Antibody mutations against a TACK group polymerase nucleotidyl transferase domain-containing protein

The surface covered by the modelled binder consisted of two helical stretches and a short loop following the second. It mixed charged side chains with aliphatic and aromatic ones, and belonged to a polymerase nucleotidyl transferase domain-containing protein from the TACK group of archaea.

Target sequence: MVNYDYLIKDARMRQDVFKKLDKYLRIIKEVVRSIDPDAEVYLFGSVAENRYALSSDIDVLVITNADPGIVLEKLWRAGIGPPFEVHIRMPNELVYYERFSN

The binder was an antibody Fv that began as: VH: EVQLVQSGAEVKKPGSSVKVSCKASGGNFDDYAISWVRQAPGQGLEWMGGILPYIDKTNYAQKFQGRVTITADESTSTAYMELSSLRSEDTAVYYCARGGISDVPNLDSWGQGTLVTVSS VL: NFMLTQPHSVSESPGKTVTISCTRSSGSITSDDVYWYQQRPGSAPTTVIYRNNKRPSGVPDRFSGSIDSSSNSASLTISGLKTEDEADYYCQSYDSSSNNLVFGGGTKLTVL

In silico complex, binder last:
Amino acid sequence: MVNYDYLIKDARMRQDVFKKLDKYLRIIKEVVRSIDPDAEVYLFGSVAENRYALSSDIDVLVITNADPGIVLEKLWRAGIGPPFEVHIRMPNELVYYERFSN
Amino acid sequence: EVQLVQSGAEVKKPGSSVKVSCKASGGNFDDYAISWVRQAPGQGLEWMGGILPYIDKTNYAQKFQGRVTITADESTSTAYMELSSLRSEDTAVYYCARGGISDVPNLDSWGQGTLVTVSS
Amino acid sequence: NFMLTQPHSVSESPGKTVTISCTRSSGSITSDDVYWYQQRPGSAPTTVIYRNNKRPSGVPDRFSGSIDSSSNSASLTISGLKTEDEADYYCQSYDSSSNNLVFGGGTKLTVL
């Protein structure tokens, strides 16, 4: 038996996130920089290239020396979860993502 | 500095509802997690629920689920708590308190409290 | 949810040191940070310790917090007691499984 109430609730949640995307990205930057003031935050993938669908994940790259577990936990407490997919990487790993950051 | 100013005291009859407001000033309201905490006379602090106003996401203590509604209005930087089906044991001081989004559980600013008296 | 248990009251003389315990009923005290609040009569609470052992600006260094995993408890220690420290003290933690805040029952500190 398919739970259509769950699917409708999920679709409405995702729609709200995309409408408020700039606000969510600001919150992500603020949380991350509270841990590491030098952290960098980038949007990448299909959302960054403006070719996304409502079902798309929102890929966010966080460049920081901070512990990934601490960063992800604080983001979760601030309401950052699906559809965001947050990737925590060290500064020396940025070269692997530069072709996607535009 | 963050300041939270709550609406004034209320006297209510059993079975009615009350809606308490909490207006924030200072800082950016989008950076707040607002909690509602009550304290009955001579008793301890009791968390009722909270809201992340920037995404309109609420969470309620199980004891109050179904009776409490927490909302926020970003345009006025105001959070609200409505408690329905009031009983005499709901007589308490109701506080709003702020946690910053970088440390949500840390209630680092508190409103002055709102006394709600439920009596016949 | 878990519970946080505090002694109902403690008392000590000015200049002395007092420790207020906060024991977690289930799960580990180390799973979630512990916060401490001071509440004077007729006033709203104020934070005196956040994230286990850190002091907000303006809180004297005679206030300190600690965690003891072996007794599954947190402690607030106030050294050099002053009469102005007479207040109710609450520990609080976060239950990450339910996203709820949990308060201890509170401890009345009397400075004699």
């Amino acid at each position: 038996m398919v739970n259509y109430d769950y699917l409708i609730k999920d679709a409405r949640m995702r729609q709200d996130v995309f409408k408020k995307l700039d606000k969510y990205l600001r919150i992500i930057k603020e949380v991350v920089r509270s841990i590491d003031p030098d952290a960098e935050v980038y949007l990448f993938g299909s959302v960054a290239e403006n070719r996304y669908a409502l079902s798309s994940d929102i890929d966010v790259l966080v460049i920081t020396n901070a512990d990934p577990g601490i960063v992800l936990e604080k983001l979760w407490r601030a309401g950052i979860g699906p559809p965001f997919e947050v990737h925590i990487r060290m500064p020396n790993e940025l070269v692997y993502y530069e072709r996607f950051s535009n | 500095e963050v300041q939270l100013v709550q609406s004034g005291a209320e006297v209510k009859k059993p079975g009615s509802s009350v809606k308490v407001s909490c207006k924030a000033s200072g800082g950016n309201f989008d950076d707040y997690a607002i909690s509602w905490v009550r304290q009955a006379p001579g008793q301890g602090l009791e968390w009722m629920g909270g809201i992340l106003p920037y995404i309109d996401k609420t969470n309620y203590a199980q004891k109050f689920q179904g009776r409490v509604t927490i909302t926020a209005d970003e345009s006025t930087s105001t959070a609200y708590m409505e408690l329905s089906s009031l009983r005499s044991e709901d007589t308490a001081v109701y506080y709003c308190a702020r946690g910053g989004i970088s440390d949500v559980p840390n209630l680092d600013s508190w409103g002055q409290g709102t006394l709600v008296t439920v009596s016949s | 949810n878990f519970m946080l248990t505090q002694p109902h009251s403690v008392s000590e003389s000015p200049g002395k040191t007092v420790t207020i315990s906060c024991t977690r009923s289930s799960g580990s005290i180390t799973s979630d940070d512990v916060y401490w609040y001071q509440q004077r009569p007729g006033s709203a609470p104020t934070t005196v310790i956040y994230r286990n052992n850190k002091r907000p600006s303006g809180v004297p260094d005679r206030f300190s917090g600690s965690i003891d995993s072996s007794s599954n408890s947190a402690s607030l220690t106030i050294s050099g007691l002053k009469t102005e420290d007479e207040a109710d003290y609450y520990c609080q933690s976060y239950d990450s499984s339910s996203n709820n805040l949990v308060f201890g029952g509170g401890t009345k500190l009397t400075v004699l």

HC and LC mark residues of the antibody's heavy and light chains, numbered sequentially along each chain rather than by an antibody convention. All structures were computer models, and effects on binding were predicted from them, not measured. In each round, a script mutated the best design so far, called the incumbent, and the variant was compared with it. The starting antibody had no reliably predicted position on the target.

Round 1. HC Asp31→Ser and HC Ile55→Leu together ranked worse than the starting design. The first mutation removed a negative charge from CDR-H1, and the second changed the branching of a hydrophobic side chain in CDR-H2. Neither antibody could be placed with confidence, so no contacts explained the difference, and the starting design remained the incumbent.

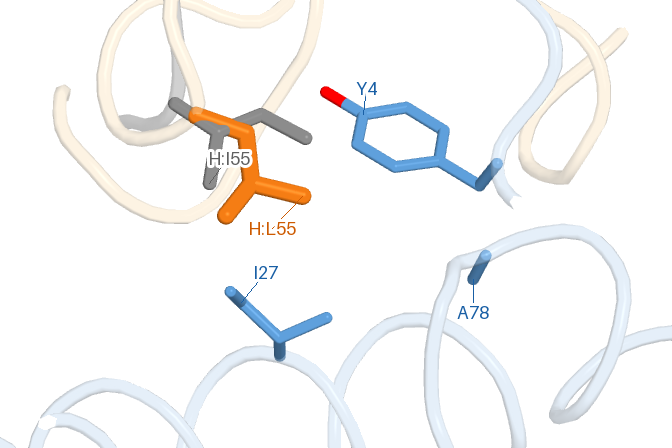
HC Ile55→Leu near target Tyr4, Ile27 and Ala78, with the old binder laid onto the new pose, the old side chain in gray, the new one in orange and target residues in blue. Here and below, any dashes link polar atoms that lie close in one sampled model; a bond that most other predictions lack is treated as absent in the text.

Round 2. HC Asp31→Arg with HC Ile55→Asp gave a predicted loss. This pair reversed the charge at the CDR-H1 position and put an acid in place of the CDR-H2 hydrophobe. The docking stayed uncertain and offered no structural reason for the result. Neither mutation was kept.

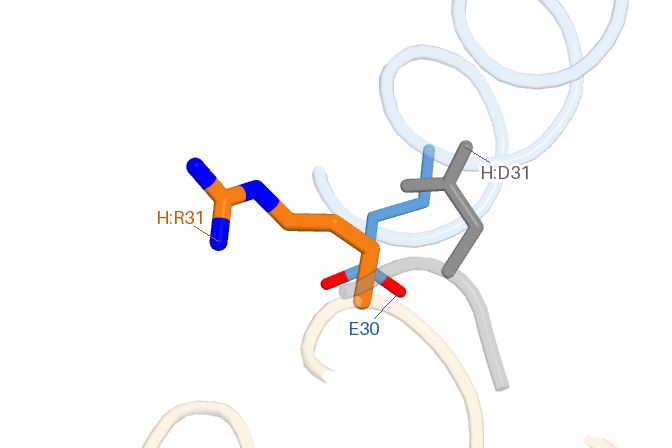
HC Asp31→Arg and target Glu30, with the old binder superimposed on the new pose.

Round 3. The variant carrying HC Asp30→Glu and LC Arg51→Asp ranked below the incumbent. It lengthened an acidic side chain in CDR-H1 and turned a positive charge in CDR-L2 negative. With no dependable model of the complex, neither mutation could be tied to a target residue, and both were dropped.

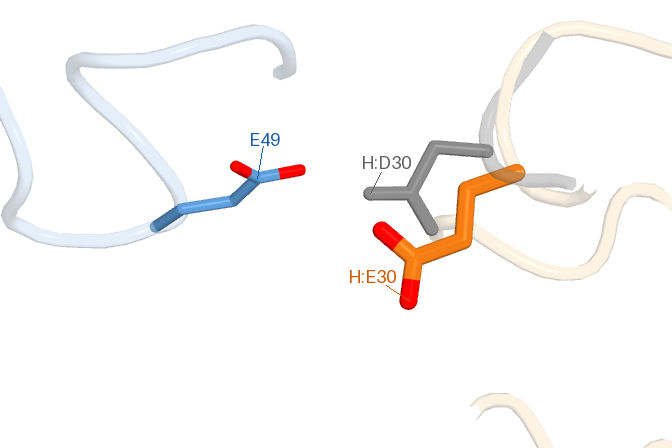
HC Asp30→Glu and target Glu49, with the old binder overlaid on the new pose.

Round 4. HC Asp30→Phe, HC Asp31→Tyr and HC Ile55→Gly came out as a predicted loss. Neighbouring acids in CDR-H1 became aromatic, while CDR-H2 gave up a side chain. Aromatic rings often supply much of an antibody's contact surface, but these brought no settled binding mode, and the starting design stayed in place.

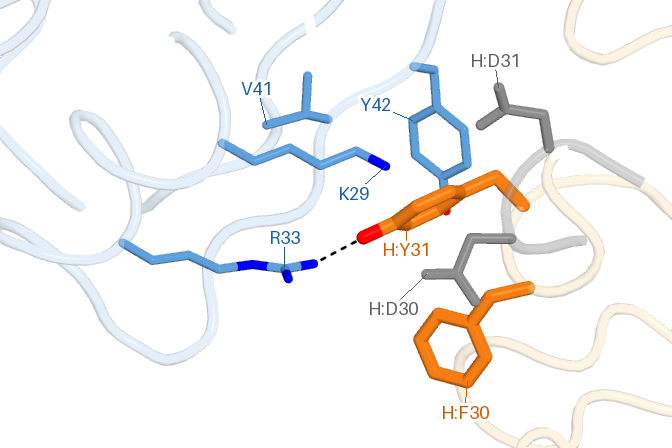
HC Asp30→Phe and HC Asp31→Tyr with target Lys29, Arg33, Val41 and Tyr42, the old binder laid onto the new pose.

Round 5. HC Tyr54→Phe, HC Ile55→Asn and HC Val104→Leu ranked better, and all three entered the incumbent. The antibody now had a well-defined position. In CDR-H2, HC Phe54 lay against target Tyr24 and Ile27 and made a backbone hydrogen bond to target Lys20, while HC Asn55 only grazed target Tyr24 and Gly79. In CDR-H3, HC Leu104 rested on target Arg77 and Ala78. Nonpolar contact with both helices may have helped fix the orientation, although no single mutation could be credited.

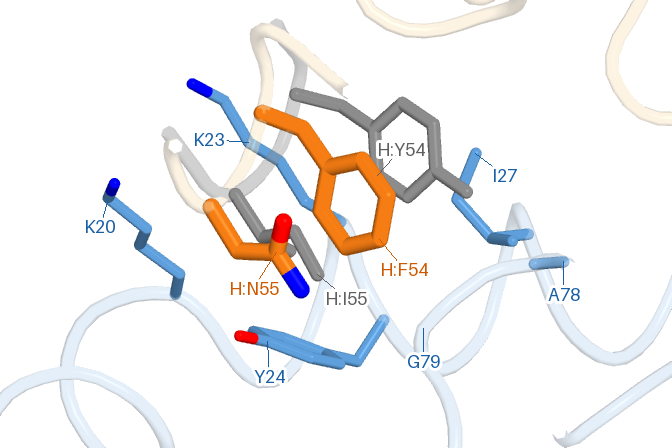
HC Tyr54→Phe and HC Ile55→Asn among target Lys20, Lys23, Tyr24, Ile27, Ala78 and Gly79.

Round 6. Combining HC Asp30→Glu with LC Asp32→Tyr produced a large predicted loss. In the incumbent, HC Asp30 had packed against target Lys23 and formed a salt bridge with it, and LC Asp32 in CDR-L1 had paired with target Arg77. The variant could no longer be placed reliably and was discarded. Glutamate kept the charge but may have carried it too far out, whereas tyrosine replaced a charge with bulk. Either could have been responsible.

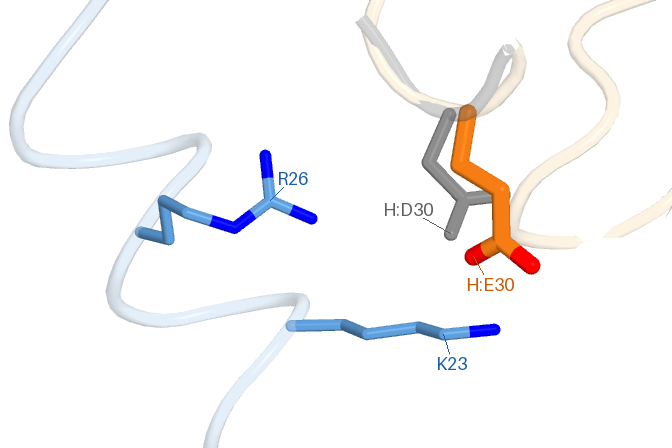
HC Asp30→Glu beside target Lys23 and Arg26, with the variant laid onto the earlier design's pose.

Round 7. With HC Phe54→Tyr and HC Ile101→His, the design ranked far worse, and the incumbent stood. HC Phe54 had engaged target Lys20, Tyr24 and Ile27, while HC Ile101 in CDR-H3 had spanned the helices by touching target Ile27, Glu30 and Ala78. No trustworthy contacts could be assigned to the replacements. A polar histidine ring plausibly fitted poorly against target Ile27 and Ala78, but this round could not separate that effect from the added hydroxyl at HC position 54.

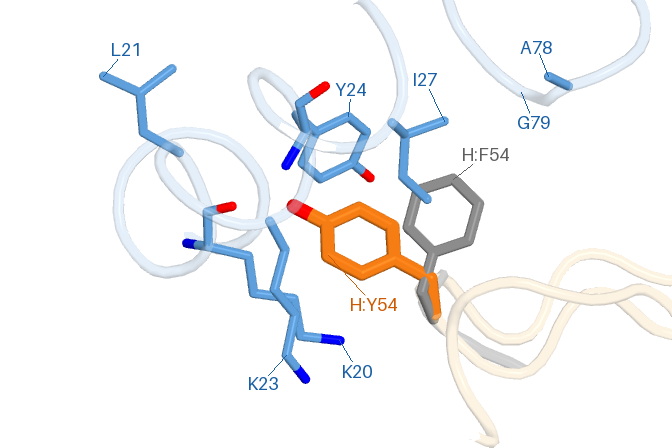
HC Phe54→Tyr near target Lys20, Lys23, Tyr24, Ile27 and Ala78, with the variant superimposed on the earlier design's pose.

Round 8. HC Asn28→Thr and HC Asn55→Ile led to a steep predicted loss and were not retained. Both asparagines had been peripheral, with HC Asn28 of CDR-H1 just reaching target Arg26 and HC Asn55 brushing target Tyr24 and Gly79. The variant nevertheless lost its defined placement. Such light contacts did not explain so large an effect, though the β-branched replacements might have altered the shapes of their loops.

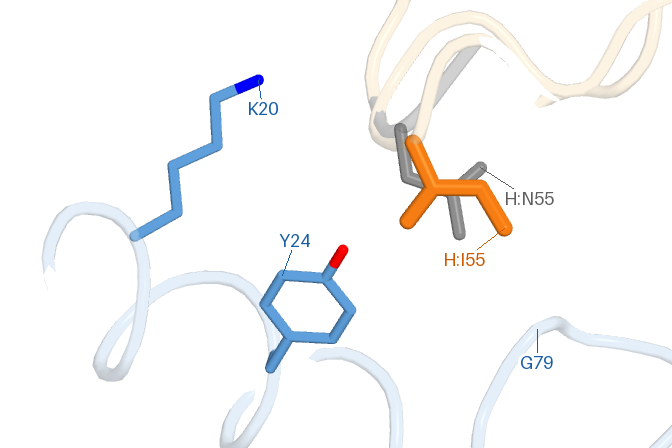
HC Asn55→Ile alongside target Lys20, Tyr24 and Gly79.

Round 9. The adjacent CDR-H3 mutations HC Ile101→Leu and HC Ser102→Arg ranked far below the incumbent. HC Ile101 had sat against target Ile27, Glu30 and Ala78, and HC Ser102 had made only glancing contact with target Glu30, Ser34 and Lys74. After the change, the arrangement of the complex was uncertain. Leucine preserved hydrophobicity, so its different shape, the bulk and charge of arginine, or both may have disturbed the fit between the helices. The pair was set aside.

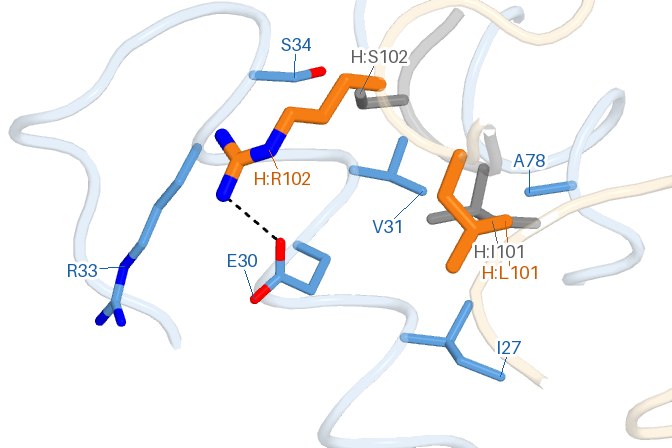
HC Ile101→Leu and HC Ser102→Arg with target Ile27, Glu30, Val31, Arg33, Ser34 and Ala78.

Round 10. HC Pro105→Asp with LC Arg51→Lys gave a predicted gain, and both were carried forward. HC Pro105 in CDR-H3 had scarcely reached target Arg77, whereas the aspartate formed a salt bridge with it, and the bridge from LC Asp32 to that arginine disappeared. LC Arg51 had stood near the like charge of target Lys74, but the lysine only skimmed target Ser34. Elsewhere, HC Asn55 gained a hydrogen bond to the backbone of target Gly79. Better charge matching along the second helix was a likely reason, with each mutation's share unknown.

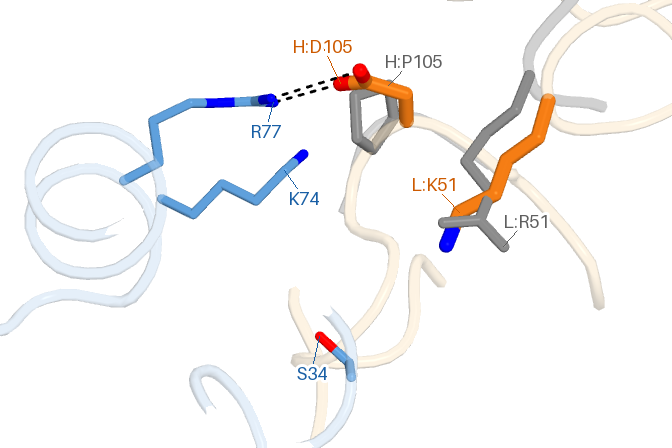
HC Pro105→Asp and LC Arg51→Lys near target Ser34, Lys74 and Arg77.

Round 11. HC Asp30→Lys, HC Leu52→Ile and LC Leu101→Phe ranked far worse, leaving the incumbent unchanged. HC Asp30 had been salt-bridged to target Lys23, HC Leu52 in CDR-H2 had covered target Ala78, and LC Leu101 in CDR-L3 had lightly touched target Arg77. The variant had no dependable docking. A lysine facing target Lys23 would be expected to turn attraction into repulsion, although the reshaped hydrophobic side chains could also have contributed.

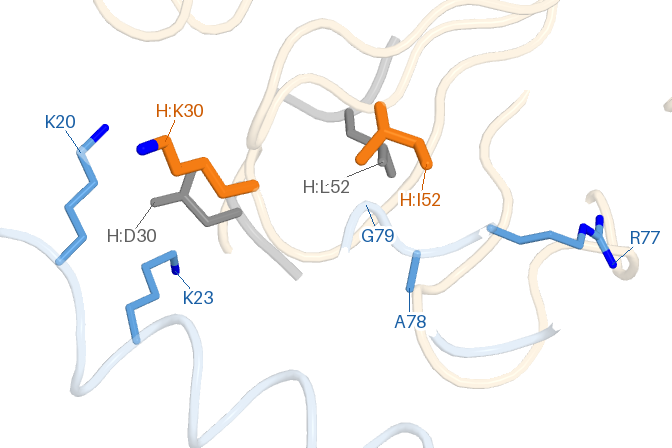
HC Leu52→Ile and HC Asp30→Lys with target Lys20, Lys23, Arg77, Ala78 and Gly79.

Round 12. Pairing HC Asn55→Arg with HC Leu104→Val caused a large predicted loss. HC Arg55 kept the hydrogen bond to the target Gly79 backbone and added packing and a hydrogen bond with target Tyr24. HC Val104 still met target Arg77, as leucine had. LC Asp33 gained a salt bridge to target Lys74, LC Lys51 bonded to the backbone of target Ser34, and HC Asp31 no longer sat near the like charge of target Glu30. However, target Lys20 lost both its hydrogen bond with the HC Phe54 backbone and its salt bridge with framework HC Glu74. The antibody may have shifted at the expense of an important anchor, but the contacts alone did not account for the size of the loss. Neither mutation was kept.

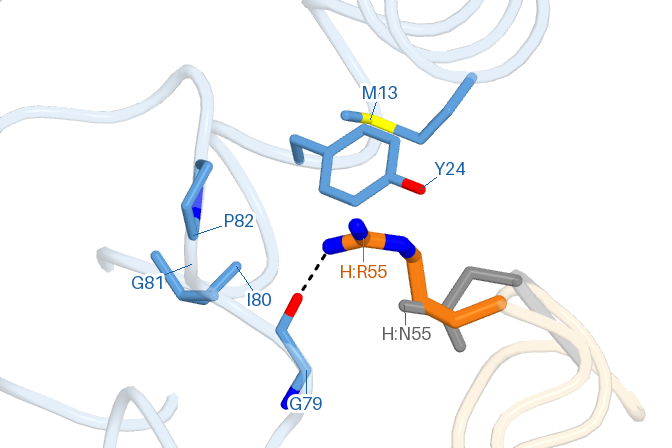
HC Asn55→Arg among target Met13, Tyr24, Gly79, Ile80, Gly81 and Pro82.

Round 13. The design with HC Gly100→Leu and HC Ser102→Thr ranked better and became the incumbent. HC Ser102 had made a backbone hydrogen bond to target Ser34. Threonine, larger by a methyl group, instead packed against target Glu30 and Ser34, while HC Ile101 gave up its contact with target Glu30. HC position 100 had no consistent target contact as either glycine or leucine. The gain could have come from a closer fit of threonine to the helix, or indirectly from a less flexible CDR-H3.

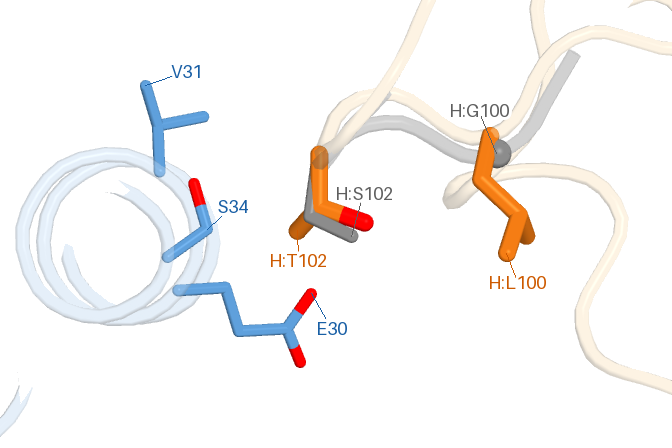
HC Ser102→Thr and HC Gly100→Leu with target Glu30, Val31 and Ser34.

Round 14. HC Asn28→Asp and HC Phe54→Tyr yielded a predicted gain and were adopted. HC Asp28, like the asparagine, hardly touched target Arg26. HC Tyr54 preserved the backbone hydrogen bond to target Lys20 and the packing against target Lys23, Tyr24 and Ile27. It also reached target Ala78 and hydrogen-bonded to its backbone, and neighbouring HC Asn55 settled against target Tyr24. The tyrosine hydroxyl offered the most visible explanation, though the new acid near a basic patch may have helped. The result also cast suspicion on HC Ile101→His in round 7, where the same tyrosine had been tried in a different background.

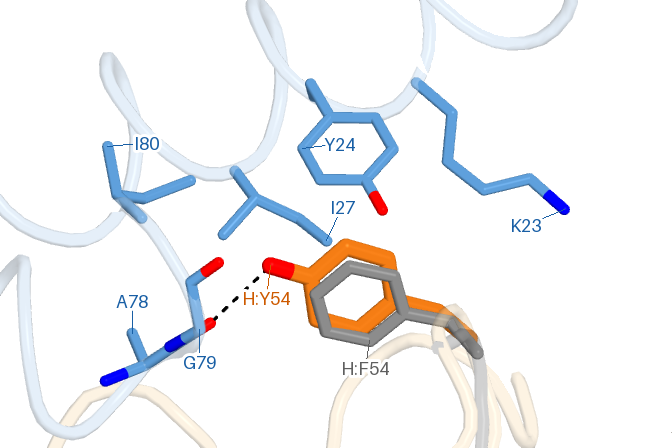
HC Phe54→Tyr beside target Lys23, Tyr24, Ile27, Ala78, Gly79 and Ile80.

Round 15. HC Tyr54→Asn, HC Asn55→Ile and HC Leu104→Thr ranked far worse and were rejected. HC Tyr54 had linked both helices, HC Asn55 had contacted target Tyr24 and the target Gly79 backbone, and HC Leu104 had lain against target Arg77. The variant had no clear position on the target. Losing the aromatic ring, a hydrogen-bonding amide at HC position 55 and part of the CDR-H3 packing surface probably undermined the interface, in proportions that could not be resolved.

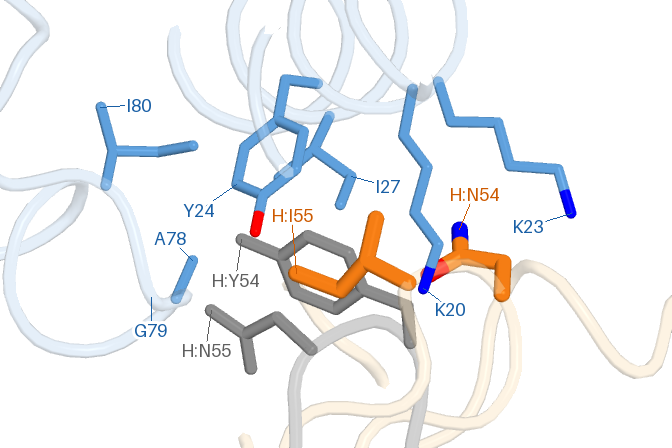
HC Tyr54→Asn and HC Asn55→Ile near target Lys20, Lys23, Tyr24, Ile27, Ala78 and Gly79.

Round 16. In CDR-L3, LC Tyr94→Ala and LC Asn99→Trp amounted to a predicted loss. LC Tyr94 had packed against target Arg77, which alanine barely reached. LC Asn99 had rested on target Trp76, whereas the tryptophan lay against target Arg77 instead. The new ring apparently did not make up for the original packing, and the incumbent was retained.

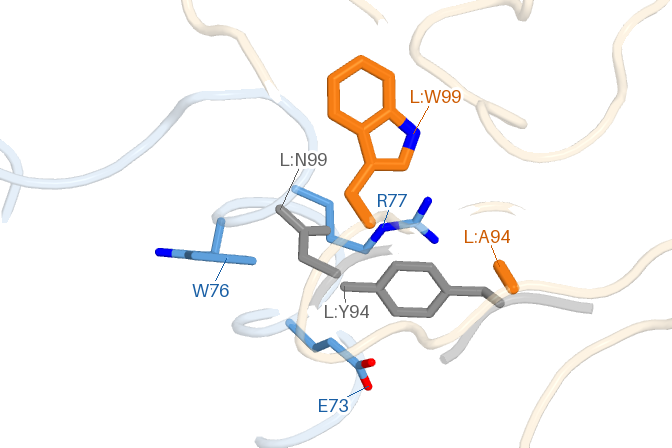
LC Asn99→Trp and LC Tyr94→Ala with target Glu73, Trp76 and Arg77.

The best design overall came from round 14. It ranked far better than the start and had a confidently predicted interface. It carried HC Asn28→Asp, HC Ile55→Asn, HC Gly100→Leu, HC Ser102→Thr, HC Val104→Leu, HC Pro105→Asp and LC Arg51→Lys, with HC position 54 back at its original tyrosine.

Final sequence: VH: EVQLVQSGAEVKKPGSSVKVSCKASGGDFDDYAISWVRQAPGQGLEWMGGILPYNDKTNYAQKFQGRVTITADESTSTAYMELSSLRSEDTAVYYCARGLITDLDNLDSWGQGTLVTVSS VL: NFMLTQPHSVSESPGKTVTISCTRSSGSITSDDVYWYQQRPGSAPTTVIYKNNKRPSGVPDRFSGSIDSSSNSASLTISGLKTEDEADYYCQSYDSSSNNLVFGGGTKLTVL

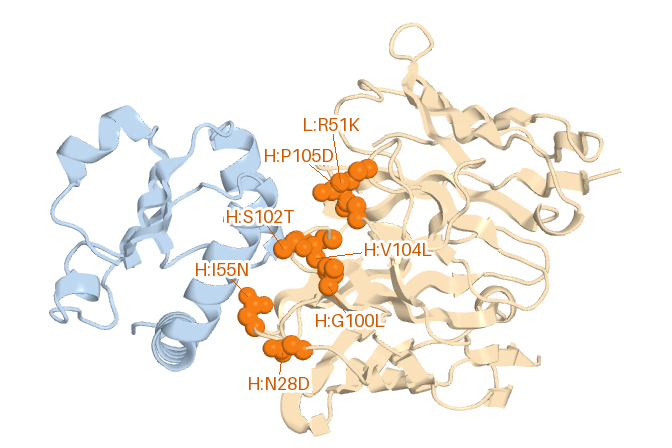
The whole final complex, with the target in pale blue, the binder in pale orange and side chains that differ from the start as orange spheres.

The predictions favored a binder that bridged the two helices with nonpolar side chains around target Ile27 and Ala78. HC Tyr54 and HC Ile101 touched both residues, supported by HC Leu52 on target Ala78 and a compact HC Thr102 against target Glu30 and Ser34. Polar groups suited the backbone where the second helix ran into the loop: HC Lys57, Tyr54 and Asn55 hydrogen-bonded to target Trp76, Ala78 and Gly79, respectively.

Around that centre, the predictions favored acids facing the target's basic residues. HC Asp30 paired with target Lys23, HC Asp31 with target Arg26, and HC Glu74 with target Lys20 and Lys23. Target Arg77 received both a counter-charge, from HC Asp105, and packing, from HC Leu104 and LC Tyr94, while LC Asn99 covered target Trp76. Like charges remained close between HC Asp31 and target Glu30, and between LC Asp32 and target Glu73.

The predictions disfavored variants that lengthened or reversed the acid at HC position 30, removed the ring at HC position 54 or LC position 94, replaced HC Ile101, shortened HC Leu104, put arginine at HC position 102, or exchanged HC Asn55 for isoleucine or arginine. Because every round combined mutations, these preferences were inferred from groups of changes. Overall, predicted binding improved when new contacts were added while the hold on both helices was preserved.